# Editing a nanobody against the kinase RsbW

The target is the serine-protein kinase RsbW from Thermotogota, or possibly one domain of it. Its site is largely helical, with hydrophobic side chains bordered by charged ones.

Target sequence: MTERLSIEFNAIIDHVRVIRGALRSFLRSKEINATQVFDTELALSEAVVNVIKHTYRFEPTQTVYLTILWEPEERACTFLLEDSGKTVSPEKMLSRDLDDLKDHGLGVYIIKSLMDEVTYSPREDGSGNRLTMKKRFRP

Starting nanobody: EVQLVESGGGLVQPGGSLRLSCAASGGISSDDVFGWFRQAPGKEREFVAAISLKGGPTAYADSVKGRFTISADNSKNTAYLQMNSLKPEDTAVYYCAKDNDDYNEDWGQGTLVTVSS

A model of the two together, with the target as the first chain:
């Protein structure tokens, strides 16, 4: 059965620590080994930091939306990280938007390396952006 | 302000080994994460390895797992990358980077590693 965990929080950098803890507990409950747990924590925390730091410019009243989907048959997590920042056309987001973010610190390189799939897109309602990341875990 | 200085690059034959060092000057925190990244000619910069100075968890890109080992000596403010079983595909400029308090990052100047017979 697909499982879903949704977390909504203000764009306060100290919340990254809370999100890492929640993710760690979630993945440990799926018997994911410590190495893969840290890989996932590192990538997700960098993605959240990019939203707080670069999209929201540390404005604490902004809201970050994180959805974690667990697919037990595939042993995979999908992360939907959404913001209320300025959107761009879908064509621009799909073609070069991840590469255009490479100057936003270490996170882009880490996310691309540690996640199996990474996609930027507009949120369905047009109110911001969505970063979709997927990780498949090895036994 | 933190300065990062990489060293240890050079020319090595396939199957050989090199050890890279990254010395940090200025203030560092036990919460810092050190990372190694690389950029091959004509390619984009990519992640290689990272280590958390708190507790020492490590992460590696799949392409280097089992061959590269990242470590740190907190007393010397230095991170290391031991590179074994080197392949021509590992040829790149290797960059050290550190993620500071409040997730500001610092980058080194890079050190060239060439793997060629």

Numbering runs sequentially along each chain, without an antibody scheme. Every structure and outcome here is a computer prediction, not a laboratory measurement.

At the start, binder framework residues Phe37, Arg45, Phe47 and Trp107 cover a patch formed by target Leu106, Tyr109 and Ile110. The binder's CDR2 loop meets target Phe38, and CDR3 reaches target Ile13, Val49 and Lys53. Each round makes one edit to the running best.

## CDR3 and the edge of CDR1

Round 1 changes Asn104 to Gln in CDR3. The sequence containing it is predicted to bind about as tightly as before. The longer amide gives up a hydrogen bond to target Lys53, and binder Glu105 loses its salt bridge to that lysine, suggesting that neither link is essential.

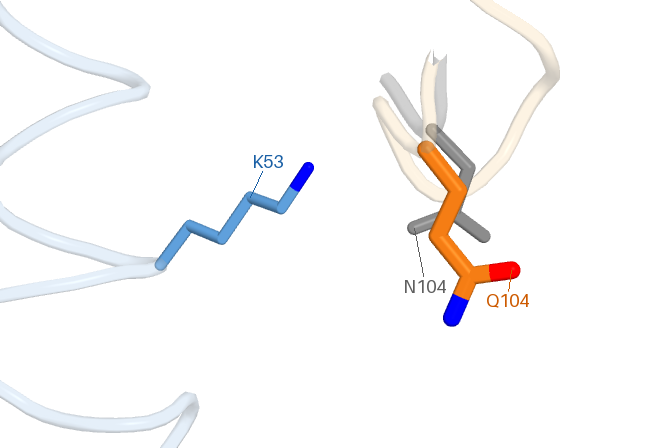
Asn104 to Gln beside target Lys53, with the old side chain gray, the new one orange and the target's residues blue. Each close-up shows one of several predicted models, with close polar atoms joined by dashes; only those that persist from model to model count as bonds in the text.

Round 2 changes Ile28 to Thr in CDR1. Our model suggests that this does not affect recognition. Neither side chain keeps contact with the target, so the added polarity has no partner there.

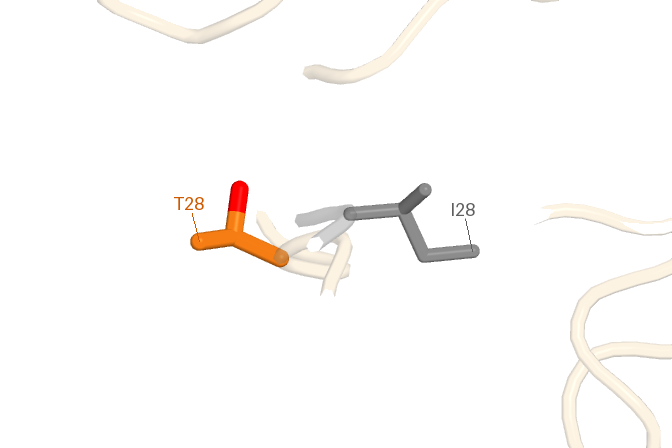
Ile28 to Thr, with no target residue near enough to draw.

Round 3 changes Glu105 to Asp in CDR3, and the variant loses predicted affinity. Glutamate pairs with target Lys53 and rests against target Leu106. Aspartate keeps the charge but may be too short to preserve that packing. The variant cannot be placed confidently, so this explanation is tentative.

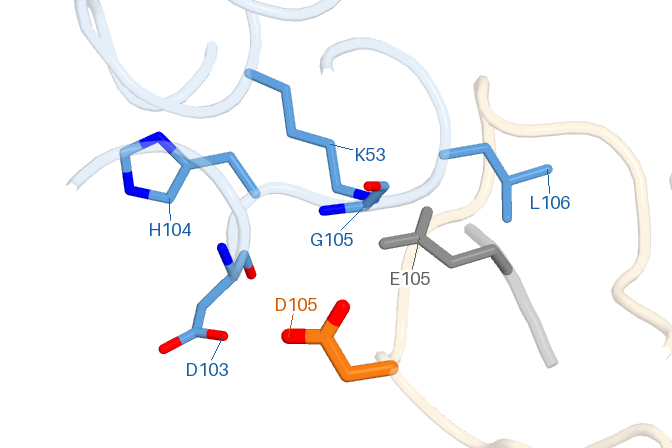
Glu105 to Asp, overlaid on the earlier pose near target Lys53, Gly105 and Leu106.

Round 4 changes the binder's Asp99 to Gly in CDR3. The predicted binding outlook is neutral. Glycine removes a negative charge near target Glu46, and binder Glu105 gains a hydrogen bond to the backbone of target Leu106. Greater loop flexibility may offset these apparent benefits.

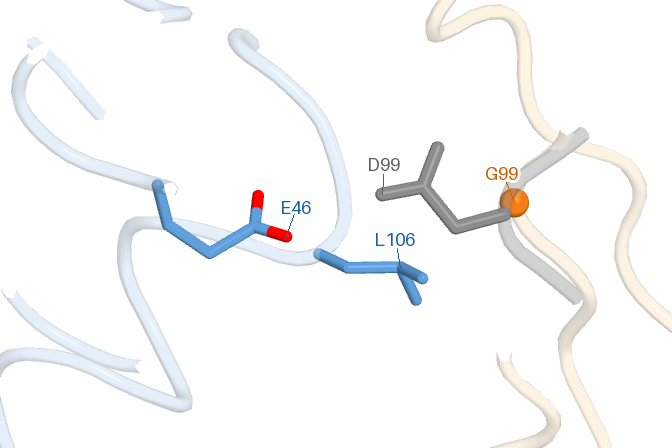
Binder Asp99 to Gly near target Glu46 and Leu106.

Round 5 changes Tyr103 to Arg in CDR3. This sequence is predicted to bind more loosely. Tyrosine lies against target Ile13 and Val49, with a backbone hydrogen bond linking it to target Lys53. A flexible, charged chain probably suits those hydrophobic neighbors poorly, though its placement is uncertain.

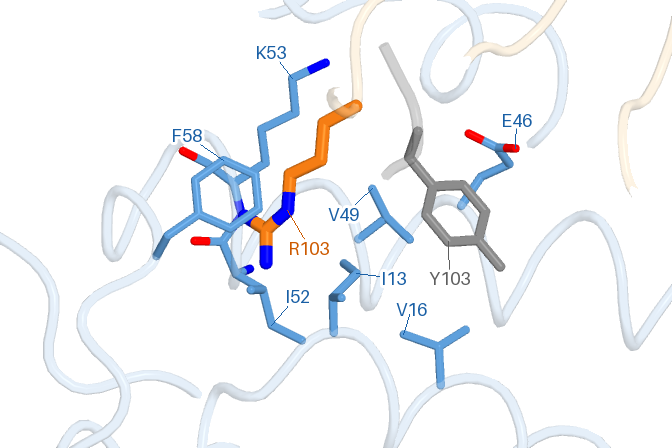
Tyr103 to Arg, overlaid on the earlier pose among target Ile13, Val16, Val49 and Lys53.

Round 6 changes Tyr103 to Trp. Our model suggests that this hinders recognition, again without a reliable pose. Tryptophan is aromatic but bulkier, so the two replacements together hint that this spot selects for tyrosine's size and shape.

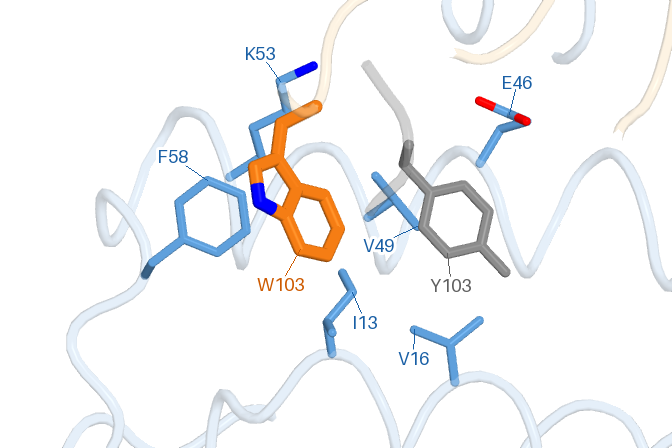
Tyr103 to Trp, overlaid on the earlier pose among target Ile13, Val16, Val49 and Lys53.

## CDR2 and CDR1 near target Phe38 and Leu42

Round 7 changes Pro57 to Ile in CDR2, and the variant loses predicted affinity. Proline sits against target Phe38 while restraining the binder's backbone. Isoleucine is hydrophobic but lacks that restraint, a possible cause that remains unconfirmed because the variant's position is unclear.

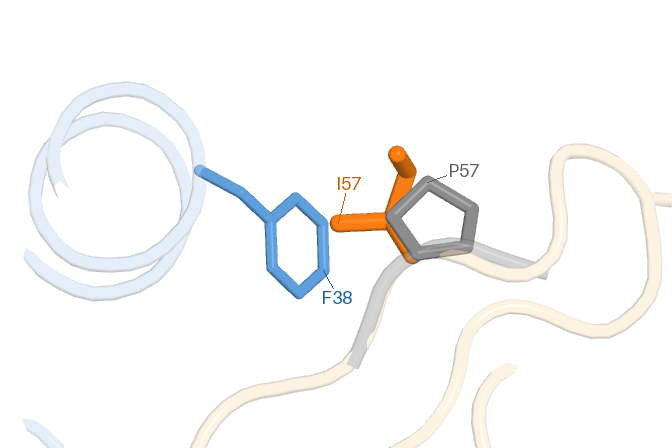
Pro57 to Ile, overlaid on the earlier pose beside target Phe38.

Round 8 changes Val33 to Leu in CDR1. The predicted binding outlook is positive. Valine makes no lasting contact, whereas leucine reaches target Leu42, plausibly burying more hydrophobic surface. The Leu33 design becomes the running best.

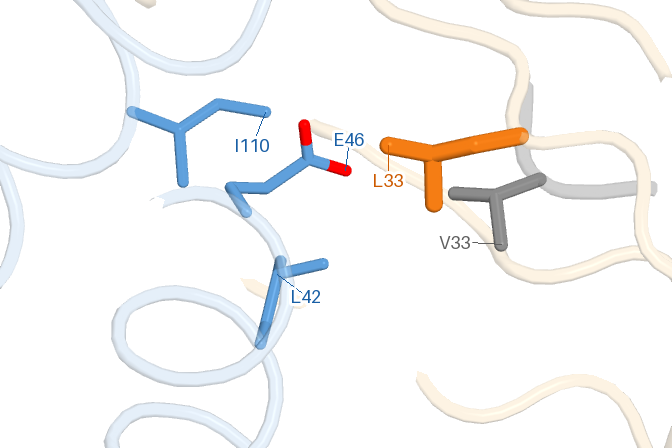
Val33 to Leu near target Leu42, Glu46 and Ile110.

## Charges in CDR3 and packing in the neighboring loops

Round 9 changes Asn100 to Asp in CDR3. This sequence is predicted to bind far more tightly. Neither residue touches the target consistently, and binder Ala97 actually loses contact with target Leu106, so the contacts do not explain the gain. Asp100 joins Leu33 in the running best.

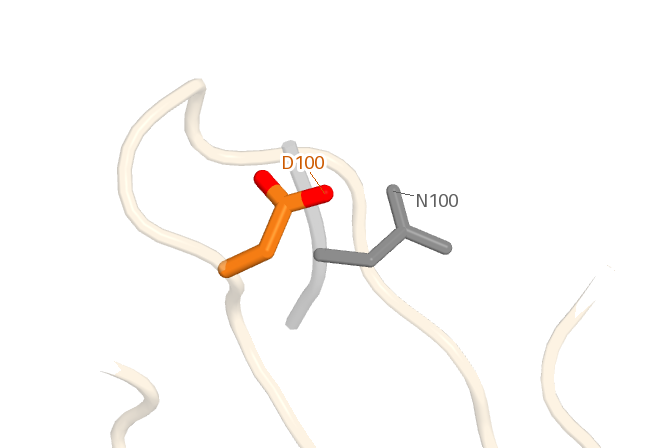
Asn100 to Asp, with no target residue near enough to draw.

Round 10 changes Asp102 to Tyr in CDR3. Our model suggests that recognition stays about the same. Both residues only graze target Ile13, so the ring finds little surface to bury.

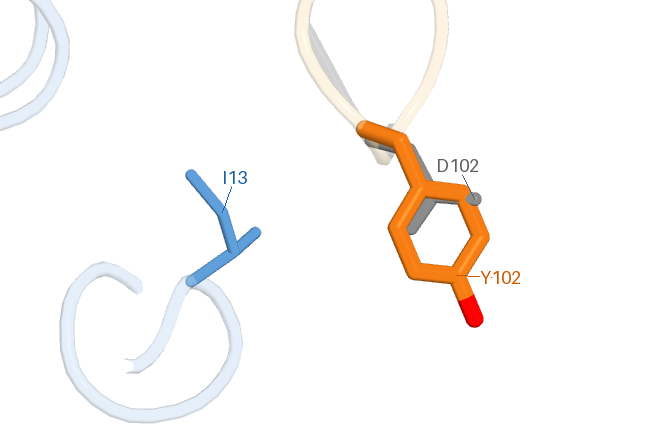
Asp102 to Tyr beside target Ile13.

Round 11 changes Lys98 to Asp in CDR3, and the variant loses predicted affinity. A faint contact with target Leu106 disappears. Like charges also approach each other: binder Glu105 nears target Glu46, and binder Lys65 nears target Arg138. Reversing a charge in this already acidic loop may shift the fit.

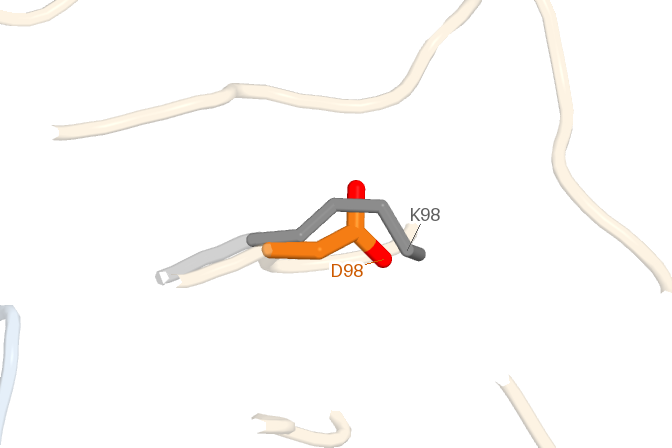
Lys98 to Asp, with no target residue near enough to draw.

Round 12 returns Leu33 to Val, now with Asp100 present. The predicted binding outlook is negative. Valine only brushes target Leu42, and new packing between binder Tyr103 and target Glu46 does not make up the loss. This supports the value of leucine's reach, and Leu33 stays.

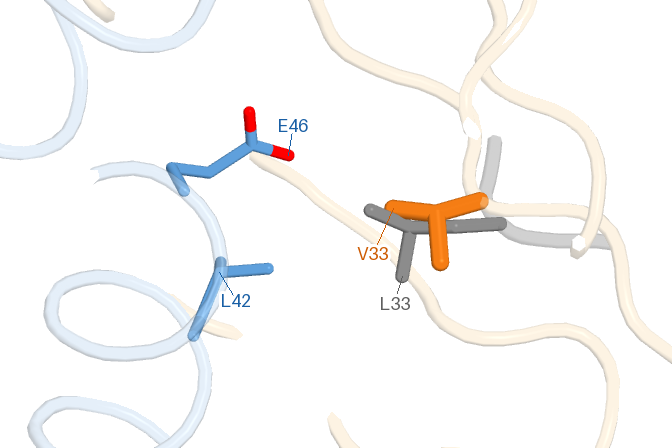
Leu33 to Val near target Leu42 and Glu46.

Round 13 changes the binder's Asp99 to Glu. This sequence is predicted to bind more tightly. Aspartate by now rests against target Leu106, and glutamate does likewise, still close to the like charge of target Glu46. Its extra length might ease the fit, but the unchanged contacts leave the reason open. Glu99 enters the running best.

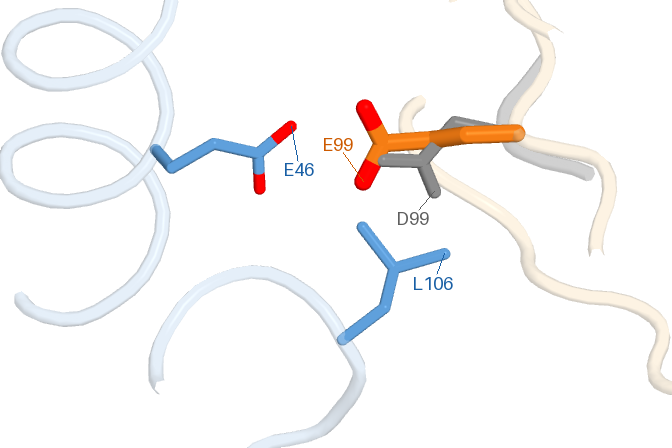
Binder Asp99 to Glu near target Glu46 and Leu106.

Round 14 changes Ala59 to Val in CDR2. Our model suggests that this greatly hinders recognition. Alanine fits against target Phe38, whereas valine leaves it and just skims target Ser113. Binder Glu44 loses its salt bridge to target Lys112, binder Phe47 leaves target Ile110, and binder Glu99 leaves target Leu106, although binder Ala97 regains that leucine. The branched side chain seems to push the binder out of position.

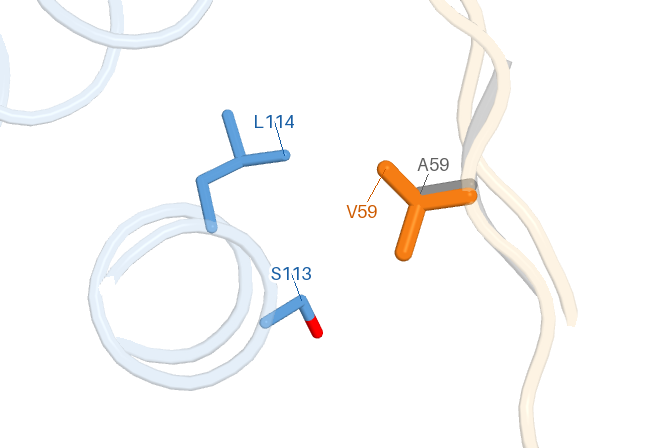
Ala59 to Val near target Ser113 and Leu114, with the old binder overlaid on the new pose.

Round 15 changes Asp101 to Arg in CDR3, and the variant keeps its predicted affinity. Aspartate scarcely meets target Ile13. Arginine gains a backbone hydrogen bond with target Arg17 but brings two positive charges together, and these effects may cancel.

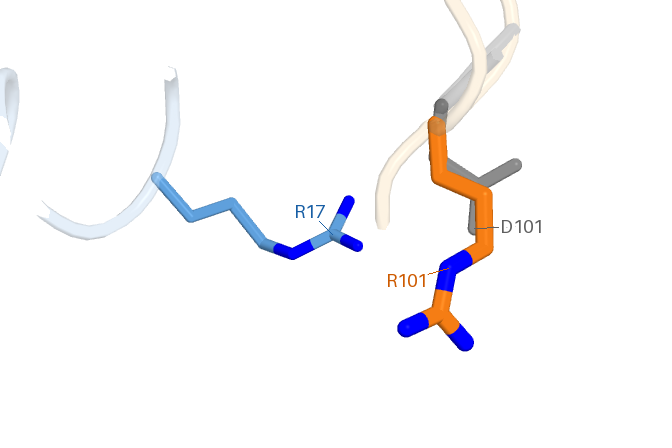
Asp101 to Arg beside target Arg17.

## The CDR2 face

Round 16 changes Ser52 to Asp. The predicted binding outlook is neutral. Aspartate keeps serine's contact with target Phe38 and adds a salt bridge to target Arg20. The cost of stripping water from the charges may absorb the benefit, and Ser52 stays.

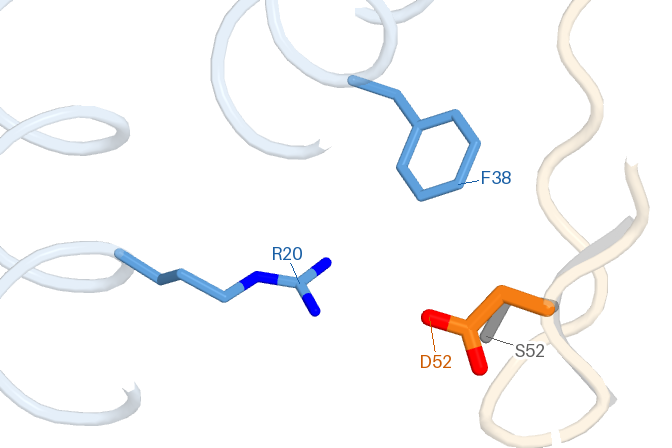
Ser52 to Asp beside target Arg20 and Phe38.

Round 17 changes Ala50 to Leu. This sequence is predicted to bind far more loosely. Leucine packs against target Leu42, which alanine hardly reaches, but binder Leu33 loses that same partner and binder Ser52 loses target Phe38. The added bulk appears to displace existing packing.

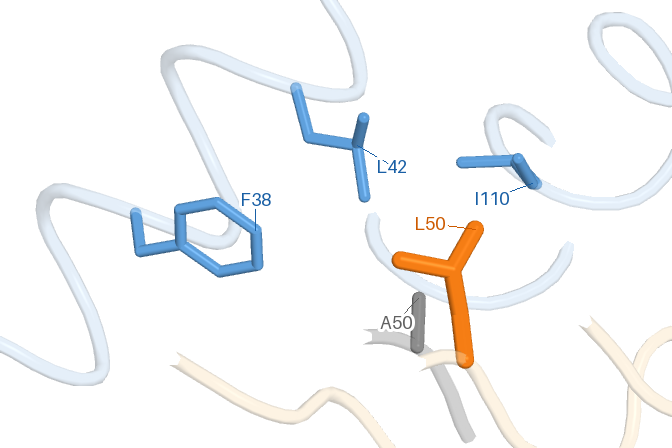
Ala50 to Leu among target Phe38, Leu42 and Ile110.

## What this target wants from a binder

The best design overall carries Val33 to Leu, Asn100 to Asp and Asp99 to Glu. It is predicted to bind far better than the start, with a confidently modelled interface.

Final nanobody: EVQLVESGGGLVQPGGSLRLSCAASGGISSDDLFGWFRQAPGKEREFVAAISLKGGPTAYADSVKGRFTISADNSKNTAYLQMNSLKPEDTAVYYCAKEDDDYNEDWGQGTLVTVSS

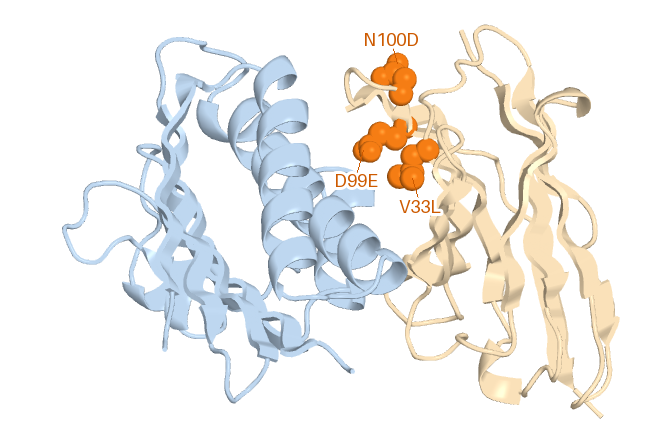
The final complex, with the target pale blue, the binder pale orange and the side chains that differ from the start as orange spheres.

The predictions favor broad hydrophobic coverage of the target's Leu106, Tyr109 and Ile110 patch. Binder Phe37, Arg45, Phe47 and Trp107 supply it, with binder Glu44 pairing with target Lys112 nearby, although no edit tests these framework residues.

In the binder's loops, they favor leucine at 33 to reach target Leu42, proline at 57 against target Phe38, and small alanines at 50 and 59. Binder Tyr103 suits target Ile13, Val16 and Val49, while glutamates at binder positions 99 and 105 lie against target Leu106. Aspartate at binder position 100 is strongly favored, for reasons the contacts do not reveal.

Judging by the predictions, avoid bulk at binder positions 50 and 59, shorter side chains at 33 and 105, charge reversal at 98, and the tested replacements for Pro57 and Tyr103. An added salt bridge or hydrogen bond does not by itself promise a gain, and a new hydrophobic contact is favored when it leaves the neighboring packing intact.